Interface edits in an antibody Fv modelled against a putative pre-16S rRNA nuclease

The target is a putative pre-16S rRNA nuclease from a Flavobacteriales bacterium.

Target sequence: MPGKLLAIDFGTKRTGFAITDDLQIIATALTTVPTHKVFEYIEELLLKEKISSFIVGFPKDLKGRNTNSTAHVSSFIKKLQKQYNNIPIFKIDERFTSKIAKQTILSSGVKKNIRKKKELVDKISATIILQSYLDLRH

Starting Fv, with the heavy and light chains each numbered sequentially: VH: EVQLQQSGTVLARPGASVKMSCEASGYDFANSRLHWLKKRPGQGLEWIGTIIPFNDYISYNQRFKGKAKLTAVTSTSTAYMELSSLTNEDSAVYYCTRTKRGGKSGEALDYWGQGTTLTVSS VL: DIQMTQTTSSLSASLGDRVTISCRASQDIDDKLTWYQQKPDGTVKLLIYYSSKLQSGVPSRFSGSGSGTDYSLTISNLEQEDVANYFCQQADIFPLTFGGGTKLEIK

Predicted complex (target, then binder):
Amino acid sequence: MPGKLLAIDFGTKRTGFAITDDLQIIATALTTVPTHKVFEYIEELLLKEKISSFIVGFPKDLKGRNTNSTAHVSSFIKKLQKQYNNIPIFKIDERFTSKIAKQTILSSGVKKNIRKKKELVDKISATIILQSYLDLRH
Amino acid sequence: EVQLQQSGTVLARPGASVKMSCEASGYDFANSRLHWLKKRPGQGLEWIGTIIPFNDYISYNQRFKGKAKLTAVTSTSTAYMELSSLTNEDSAVYYCTRTKRGGKSGEALDYWGQGTTLTVSS
Amino acid sequence: DIQMTQTTSSLSASLGDRVTISCRASQDIDDKLTWYQQKPDGTVKLLIYYSSKLQSGVPSRFSGSGSGTDYSLTISNLEQEDVANYFCQQADIFPLTFGGGTKLEIK
Repeated sequence: MPGKLLAIDFGTKRTGFAITDDLQIIATALTTVPTHKVFEYIEELLLKEKISSFIVGFPKDLKGRNTNSTAHVSSFIKKLQKQYNNIPIFKIDERFTSKIAKQTILSSGVKKNIRKKKELVDKISATIILQSYLDLRH
Repeated sequence: EVQLQQSGTVLARPGASVKMSCEASGYDFANSRLHWLKKRPGQGLEWIGTIIPFNDYISYNQRFKGKAKLTAVTSTSTAYMELSSLTNEDSAVYYCTRTKRGGKSGEALDYWGQGTTLTVSS
Repeated sequence: DIQMTQTTSSLSASLGDRVTISCRASQDIDDKLTWYQQKPDGTVKLLIYYSSKLQSGVPSRFSGSGSGTDYSLTISNLEQEDVANYFCQQADIFPLTFGGGTKLEIK
């Protein structure tokens, strides 16, 4: 297998991560970091893990138009490509990922007190982005 | 103690290929980023490319794509750079160096090899 | 690519002097400015990273400052061993890029 997939839910303040196993079958929440530390985190991860592709959530409004969030993610993707130019970057439309992540927390029941934690929502959103990519590769 | 020991001076003819080495000791070679740099007289240093030996992640400066090929052997803690289709422009001192570990350092380069001089005679 | 400029290519000063070497980046590099010393024998040592952080084992008479695009290396109380070429590097984004260097000589 060529390595693990790393999903990135980039935000202006916080960035969520999810990762696969080496066989790219199971998407698992990984962590959330302050966005100003995002490249430090990715670098440290690459020193210890083989990453075959980055999967980046890409926001658009419900009509597919770019938003202010789109501009920030586009800038992030450009720097990511320059820093790791031999690792492919795939974009996943995340128009509904935060809603799905909140519904996942609500359906769990036992995590009601932590669903308000923005970090947990970001990790679940990254996991949903990664699962969406895996589903499309079917 | 961290050391990067580079191979000796190389004399080559135009059109040939050369492979130089950088033997690391005193640190975790496999899980550290290593770079190759080029220095010509009267010019600043140029970054050739980088390798992470653990996973063979390799990235090149676009200017050196096709000119340089980076490899590493983790069992001997040795990085290699091959330069192909040599011309007079390839005559230079070449350095290997590693990225300092730590979140604040970015791509600061804390230990350097002694340099390998390549002379391409026409 | 980020261009790094050191406008002073050589500098001559006396023992005990304080000198400042400047480096300018063509864009903001998030304070990831690095300073190196290359002695006449060719050995290279890291002096300063992240604009102002002193590398372990480097004498405290070396200091760095600056932010954004403008950075400086200051050497206080010059000593004979400080005869070297000093160059900057941006450590923010690939490709890594370097200043042309400033050769320091002691009168």

All structures and binding effects described here are computed predictions, not measurements.

The first variant changes heavy Asn31 to His in CDR-H1, where the asparagine only grazes Leu47 and Lys48 near the end of a target helix. With this edit, binding is predicted to improve. His31 forms a hydrogen bond to the backbone of target Leu47, and heavy Phe54 also settles against that leucine. The imidazole probably reaches a backbone group that the shorter amide misses. This variant becomes the parent sequence.

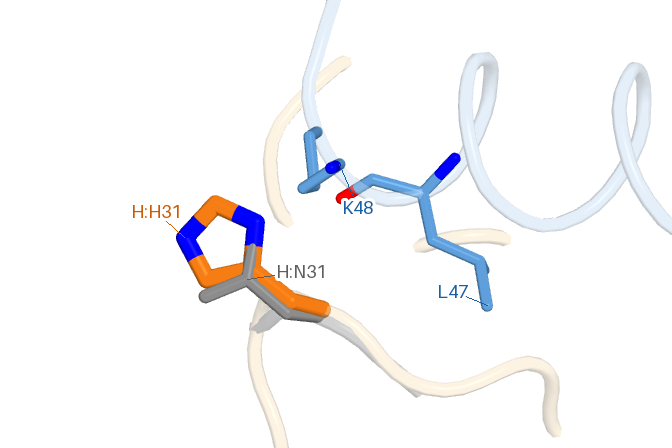
Heavy Asn31 to His beside target Leu47 and Lys48, with the old side chain in gray, the new one in orange and target residues in blue. Here and below, any dashes link polar atoms that lie close in one sampled model; the description keeps to bonds found in a majority of the models.

The next variant combines heavy Leu34 to Met with heavy Phe54 to His. Leu34 has no stable contact with the target, while Phe54, in CDR-H2, lies against target Leu47, Lys48 and Glu49. After these edits, the modelled binder holds on about as tightly as the parent sequence. Met34 makes no lasting contact either. His54 keeps the packing and hydrogen bonds to the Leu47 backbone, but heavy His31 loses its bond there, so the gain and loss may cancel. Neither edit is kept.

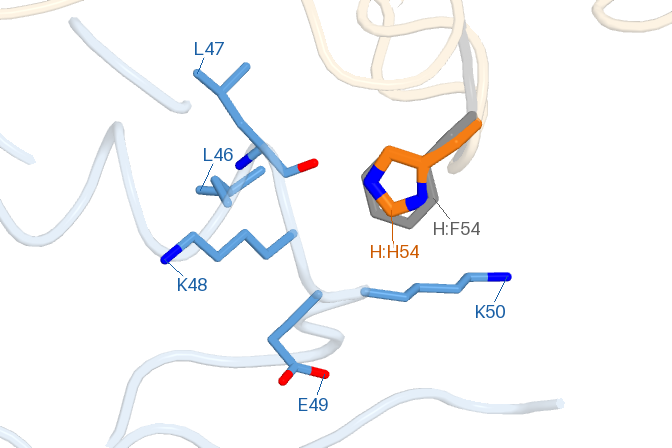
Heavy Phe54 to His with target Leu46, Leu47, Lys48, Glu49 and Lys50.

Heavy His31 to Trp is then paired with heavy Tyr57 to Leu. His31 bonds to the backbone of target Leu47, and Tyr57, in CDR-H2, rests on a target loop at Tyr84, Asn86 and Ile87 while hydrogen bonding to the Asn85 backbone. The predicted effect on binding is strongly unfavorable. No reliable binding arrangement emerges, so there are no new contacts to interpret. A bulky indole at 31 or the lost tyrosine contacts could be responsible, and both edits are dropped.

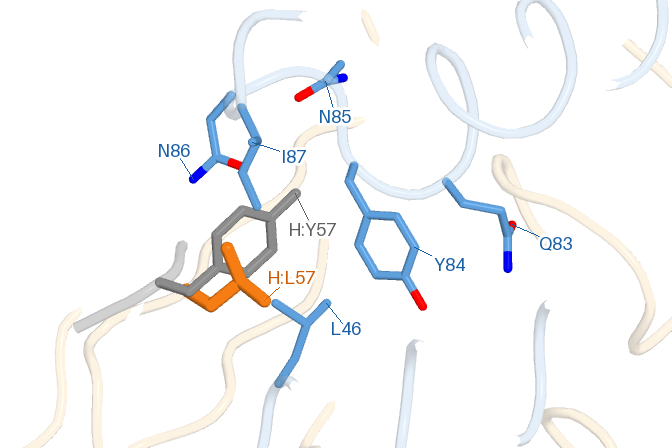
Heavy Tyr57 to Leu with target Leu46 and Gln83 through Ile87.

Light Lys32 to Arg alters a CDR-L1 residue whose positive charge sits near that of target Lys79. Should the binder carry this edit, its predicted affinity holds steady. Arginine is also positive and stays near Lys79, so any repulsion presumably persists. The parent sequence keeps Lys32.

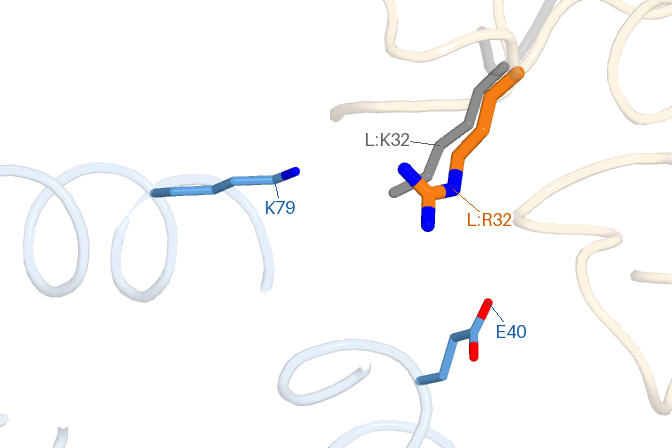
Light Lys32 to Arg with target Glu40 and Lys79.

Heavy Tyr57 to Val replaces the ring that covers target Tyr84, Asn86 and Ile87 and bonds to the Asn85 backbone. If this edit is introduced alone, predicted binding stays about the same. Valine touches only Ile87, but the heavy Asp56 backbone gains a hydrogen bond to target Asn86, and heavy Ser59 switches from target Asn85 to the Gln83 backbone. Heavy Arg101 loses its salt bridge with target Glu44, and light Lys32 is no longer close to target Lys79. These shifts appear to balance, and the parent sequence is unchanged.

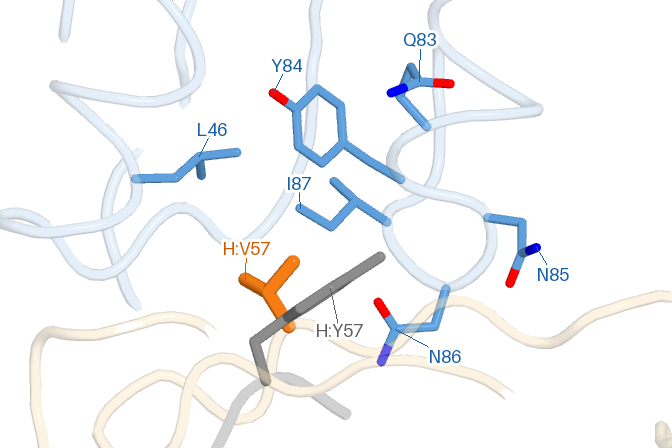
Heavy Tyr57 to Val with target Leu46 and Gln83 through Ile87.

Another variant joins heavy Tyr57 to Val with light Phe94 to Tyr. Tyr57 lies on the target loop from Tyr84 to Ile87, while Phe94, in CDR-L3, leans on target Gln83 and bonds to it through its own backbone. After both edits, the binder is expected to hold the target more tightly than the parent sequence does. Tyr94 preserves the Gln83 contacts, and Val57 touches Ile87. The heavy Asp56 backbone again bonds to target Asn86, and heavy Ser59 now bonds to the backbones of target Gln83 and Asn85, although heavy Arg101 releases target Glu44 and Leu47. Since Val57 alone is neutral, Tyr94 probably contributes, perhaps only alongside it, but its hydroxyl shows no bond that would explain the gain. Both edits are carried forward.

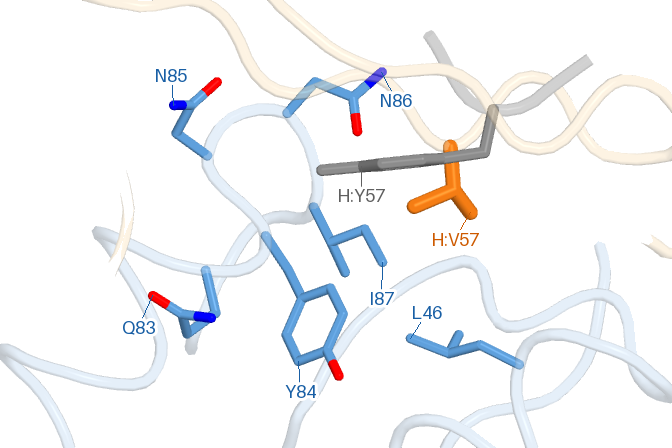
Heavy Tyr57 to Val, in the variant with two edits, beside target Leu46 and Gln83 through Ile87.

Light Asp92 to Thr edits a CDR-L3 residue that meets target Lys79 through a salt bridge and a backbone hydrogen bond. The computed effect on binding is negligible. Thr92 retains the backbone bond without the salt bridge, suggesting that the charge pair adds little, as is common where water competes for charged groups. Asp92 stays.

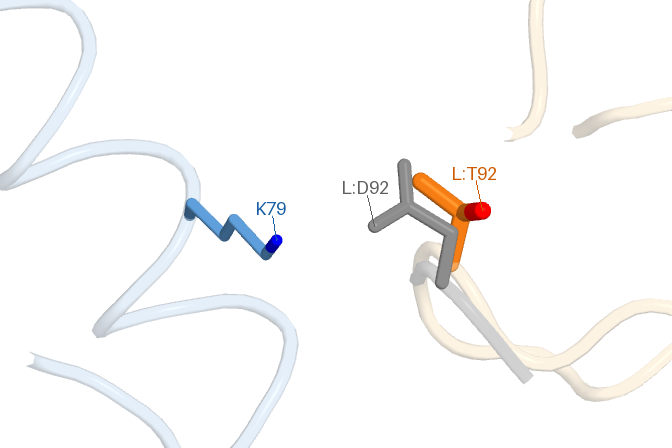
Light Asp92 to Thr with target Lys79.

Heavy Asp56 to Thr changes a CDR-H2 residue that bonds to target Asn86 through its backbone. Should the binder carry this edit, its expected affinity is essentially unchanged. Threonine makes the same bond, which needs no help from the side chain. The edit is not adopted.

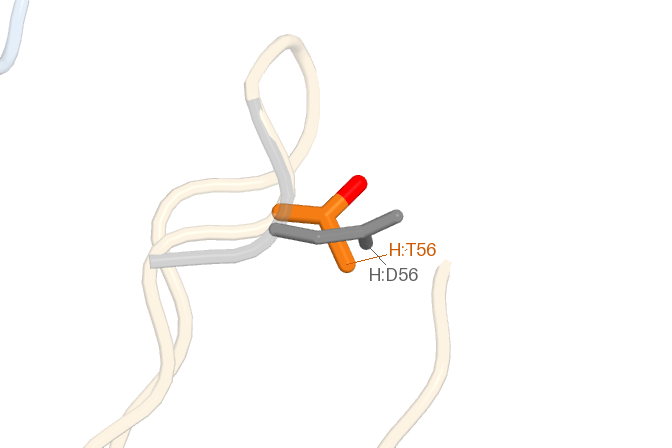
Heavy Asp56 to Thr, with no target residue near enough to be drawn.

Heavy Ile58 to Leu concerns another CDR-H2 residue whose backbone bonds to target Asn86. If leucine is introduced, modelled binding remains about the same. Leu58 keeps that bond, adds a backbone-to-backbone bond with Asn86 and rests against it, but heavy Ser59 loses its bond to the target Asn85 backbone. The exchange seems roughly even, and Ile58 is retained.

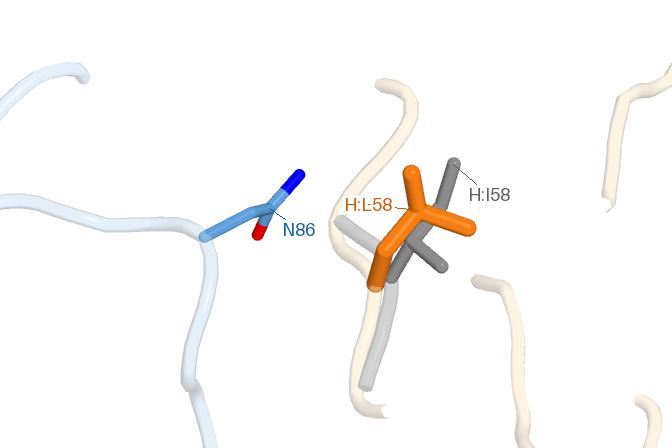
Heavy Ile58 to Leu with target Asn86.

The following variant carries heavy Ser32 to Asp and heavy Phe54 to Asp. Ser32, in CDR-H1, just brushes target Leu47, and Phe54 covers target Leu47, Lys48 and Glu49. After these edits, the binder is predicted to hold on far more loosely than the parent sequence, and the model cannot place it with confidence. Carboxylates beside a hydrophobic leucine and an acidic glutamate are a plausible cause, as is the loss of the ring, but the two edits cannot be separated. Both are discarded.

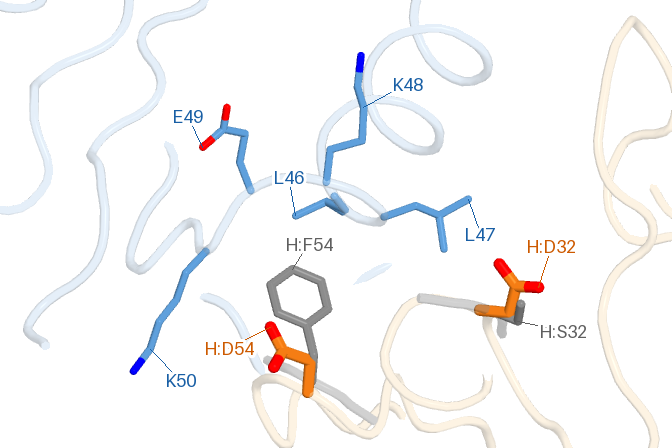
Heavy Phe54 to Asp and Ser32 to Asp, overlaid on the parent's pose, with target Leu46 through Lys50.

Heavy His31 to Trp is next combined with heavy Ser32 to Val. His31 bonds to the backbone of target Leu47, with which Ser32 has only marginal contact. The predicted effect is highly unfavorable, and no dependable docking position is found. Larger side chains may crowd the end of the target helix. Trp31 is shared with an earlier variant that fares as poorly, which makes it suspect, but it is never tested alone. Neither edit is retained.

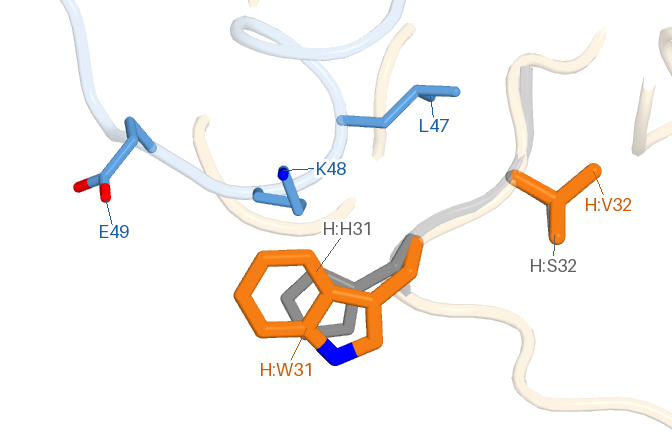
Heavy His31 to Trp and Ser32 to Val, overlaid on the parent's pose, with target Leu47, Lys48 and Glu49.

Light Tyr94 to Asp replaces a residue that lies against target Gln83 and bonds to it through the backbone. Should the binder carry this edit, its predicted affinity falls. Asp94 keeps both kinds of contact, while heavy Asp56 loses its bond to target Asn86 and heavy Lys104 comes to touch target Glu43. A small charged group likely covers Gln83 less well than an aromatic ring. Tyr94 remains.

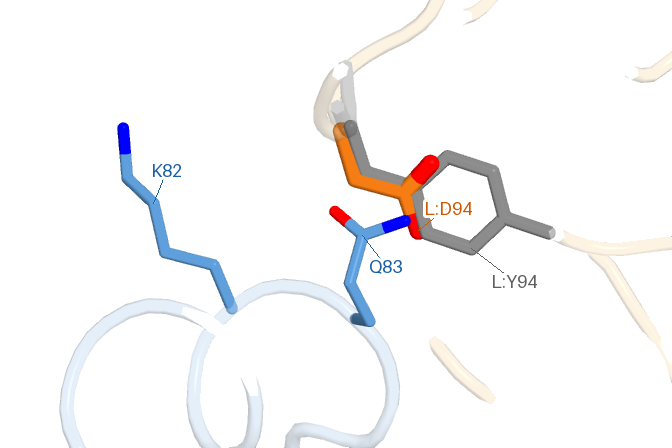
Light Tyr94 to Asp with target Lys82 and Gln83.

Heavy Lys104 to Asp reverses a charge in CDR-H3, where the lysine scarcely reaches target Glu40. If this edit is introduced, computed binding stays much the same. Asp104 has no persistent contact, and the position is probably too peripheral for its charge to matter. The parent sequence stands.

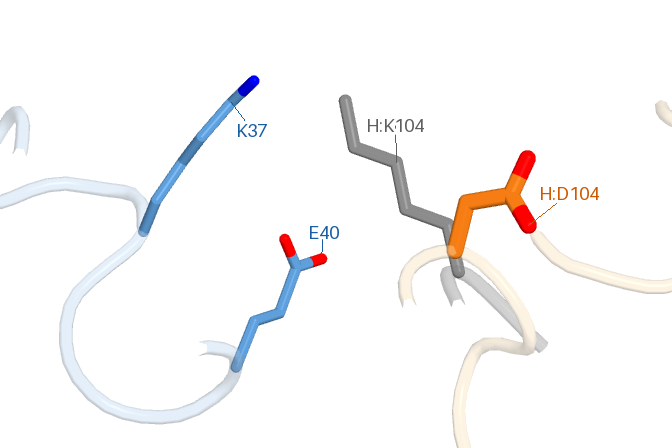
Heavy Lys104 to Asp with target Lys37 and Glu40.

Heavy Ile58 to Trp enlarges a residue whose contact is a backbone hydrogen bond to target Asn86. After this edit, the modelled binder holds on more tightly than the parent sequence. Trp58 keeps the bond, spreads over target Asn85 and Asn86, and pairs its backbone with that of Asn85. Heavy Ser59 also nestles against Asn85 and gains a bond to the target Tyr84 backbone. The broad indole probably covers the flat amides and seats the two loops together better than isoleucine or leucine does. This variant becomes the parent sequence.

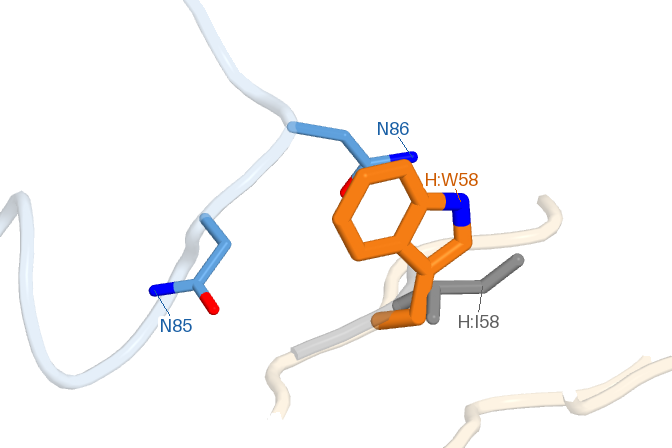
Heavy Ile58 to Trp with target Asn85 and Asn86.

Light Tyr50 to Leu alters a CDR-L2 residue that makes only glancing contact with target Glu40. The predicted effect on binding is negligible. Leu50 forms no regular contact, so the ring apparently has little to give up. The edit is not kept.

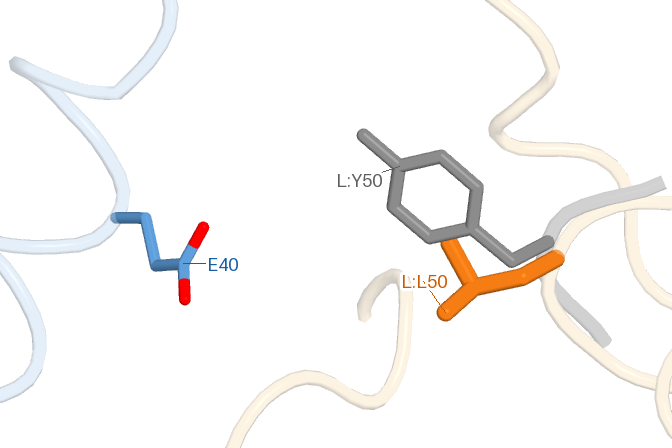
Light Tyr50 to Leu with target Glu40.

Light Ile93 to Leu is paired with light Tyr94 to Asn in CDR-L3. Ile93 rests on Lys79 and Lys82 of a target helix, and Tyr94 now lies against target Lys82 and Gln83, with its backbone bonded to Gln83. Should the binder carry both edits, its expected affinity falls. Leu93 touches the same lysines, and Asn94 keeps the Gln83 contacts but trades packing against Lys82 for a bond to its backbone. Heavy Ser59 loses its bonds to the target backbone from Gln83 to Asn85, bonding instead to the Lys82 backbone and the Asn85 side chain. Loss of the ring would fit the Asp94 result, though Leu93 may share the cost. Both edits are dropped.

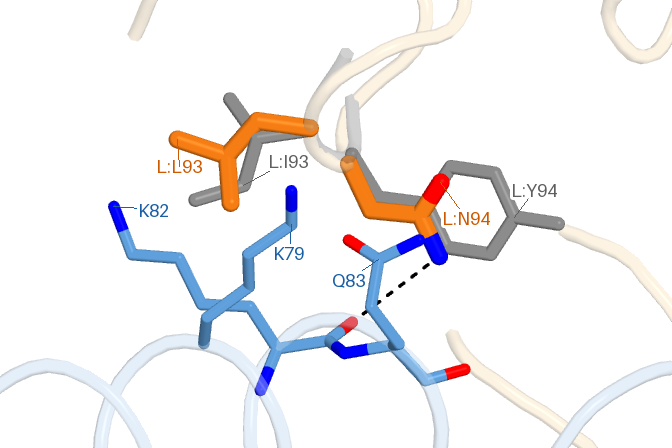
Light Ile93 to Leu and Tyr94 to Asn with target Lys79, Lys82 and Gln83.

Heavy Ile52 to Leu changes the branching of a CDR-H2 side chain seated on target Leu46 and Leu47. If this edit is introduced, binding is predicted to weaken. Leu52 touches both leucines, but heavy Phe54 leaves target Leu47 and picks up Lys50, and heavy Val57 gains contact with target Tyr84. Heavy Ser59 exchanges bonds to the target Gln83 and Tyr84 backbones for one to the Lys82 backbone. The altered shape seems to shift the whole loop, and Ile52 is kept.

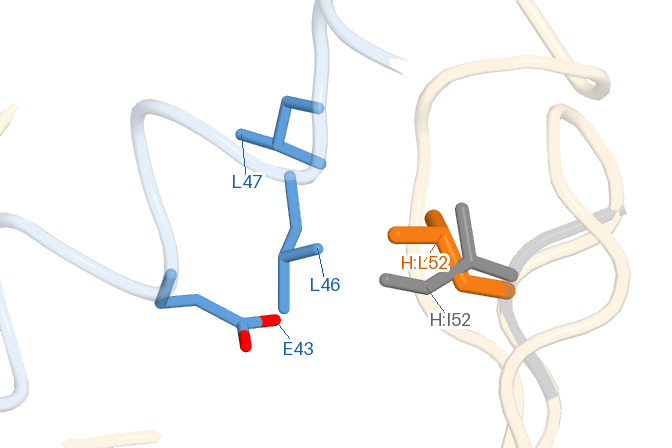
Heavy Ile52 to Leu with target Glu43, Leu46 and Leu47.

The best design overall carries heavy Asn31 to His, Tyr57 to Val and Ile58 to Trp, together with light Phe94 to Tyr. It is predicted to bind far better than the starting Fv, with a confidently modelled interface.

Final sequence: VH: EVQLQQSGTVLARPGASVKMSCEASGYDFAHSRLHWLKKRPGQGLEWIGTIIPFNDVWSYNQRFKGKAKLTAVTSTSTAYMELSSLTNEDSAVYYCTRTKRGGKSGEALDYWGQGTTLTVSS VL: DIQMTQTTSSLSASLGDRVTISCRASQDIDDKLTWYQQKPDGTVKLLIYYSSKLQSGVPSRFSGSGSGTDYSLTISNLEQEDVANYFCQQADIYPLTFGGGTKLEIK

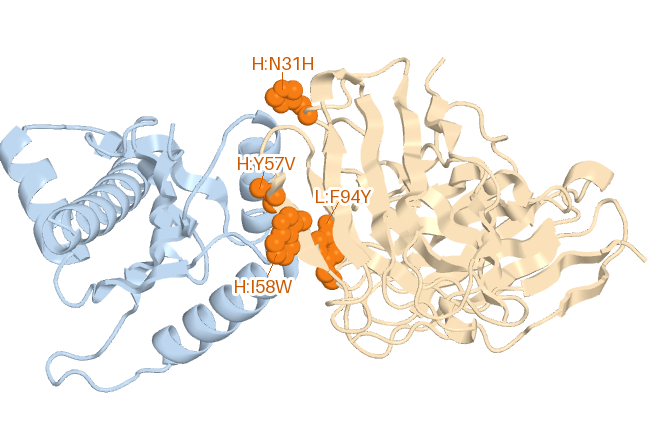
The final complex, with the target in pale blue, the binder in pale orange and side chains that differ from the start as orange spheres.

The predictions favor a binder that pairs close packing with hydrogen bonds to the target backbone in two regions. Around target Leu46 to Lys50, they favor histidine at heavy 31, β-branched isoleucine at heavy 52 and a ring at heavy 54. Heavy Asn55 bonds to the backbone here and heavy Arg33 forms a salt bridge with target Glu43, though neither is varied. Around target Lys79 to Ile87, they favor a broad aromatic at heavy 58 and tyrosine at light 94 alongside valine at heavy 57. Light Ile93 lies on the target's lysines, and heavy Ser59 bonds to the backbone from Gln83 to Asn85.

The edits tried at heavy 56 and 104 and light 32, 50 and 92 make little predicted difference. The predictions disfavor leucine at heavy 52 and a small charged or polar replacement for light Tyr94. They also argue against added bulk or negative charge near target Leu47, although that evidence comes only from paired edits.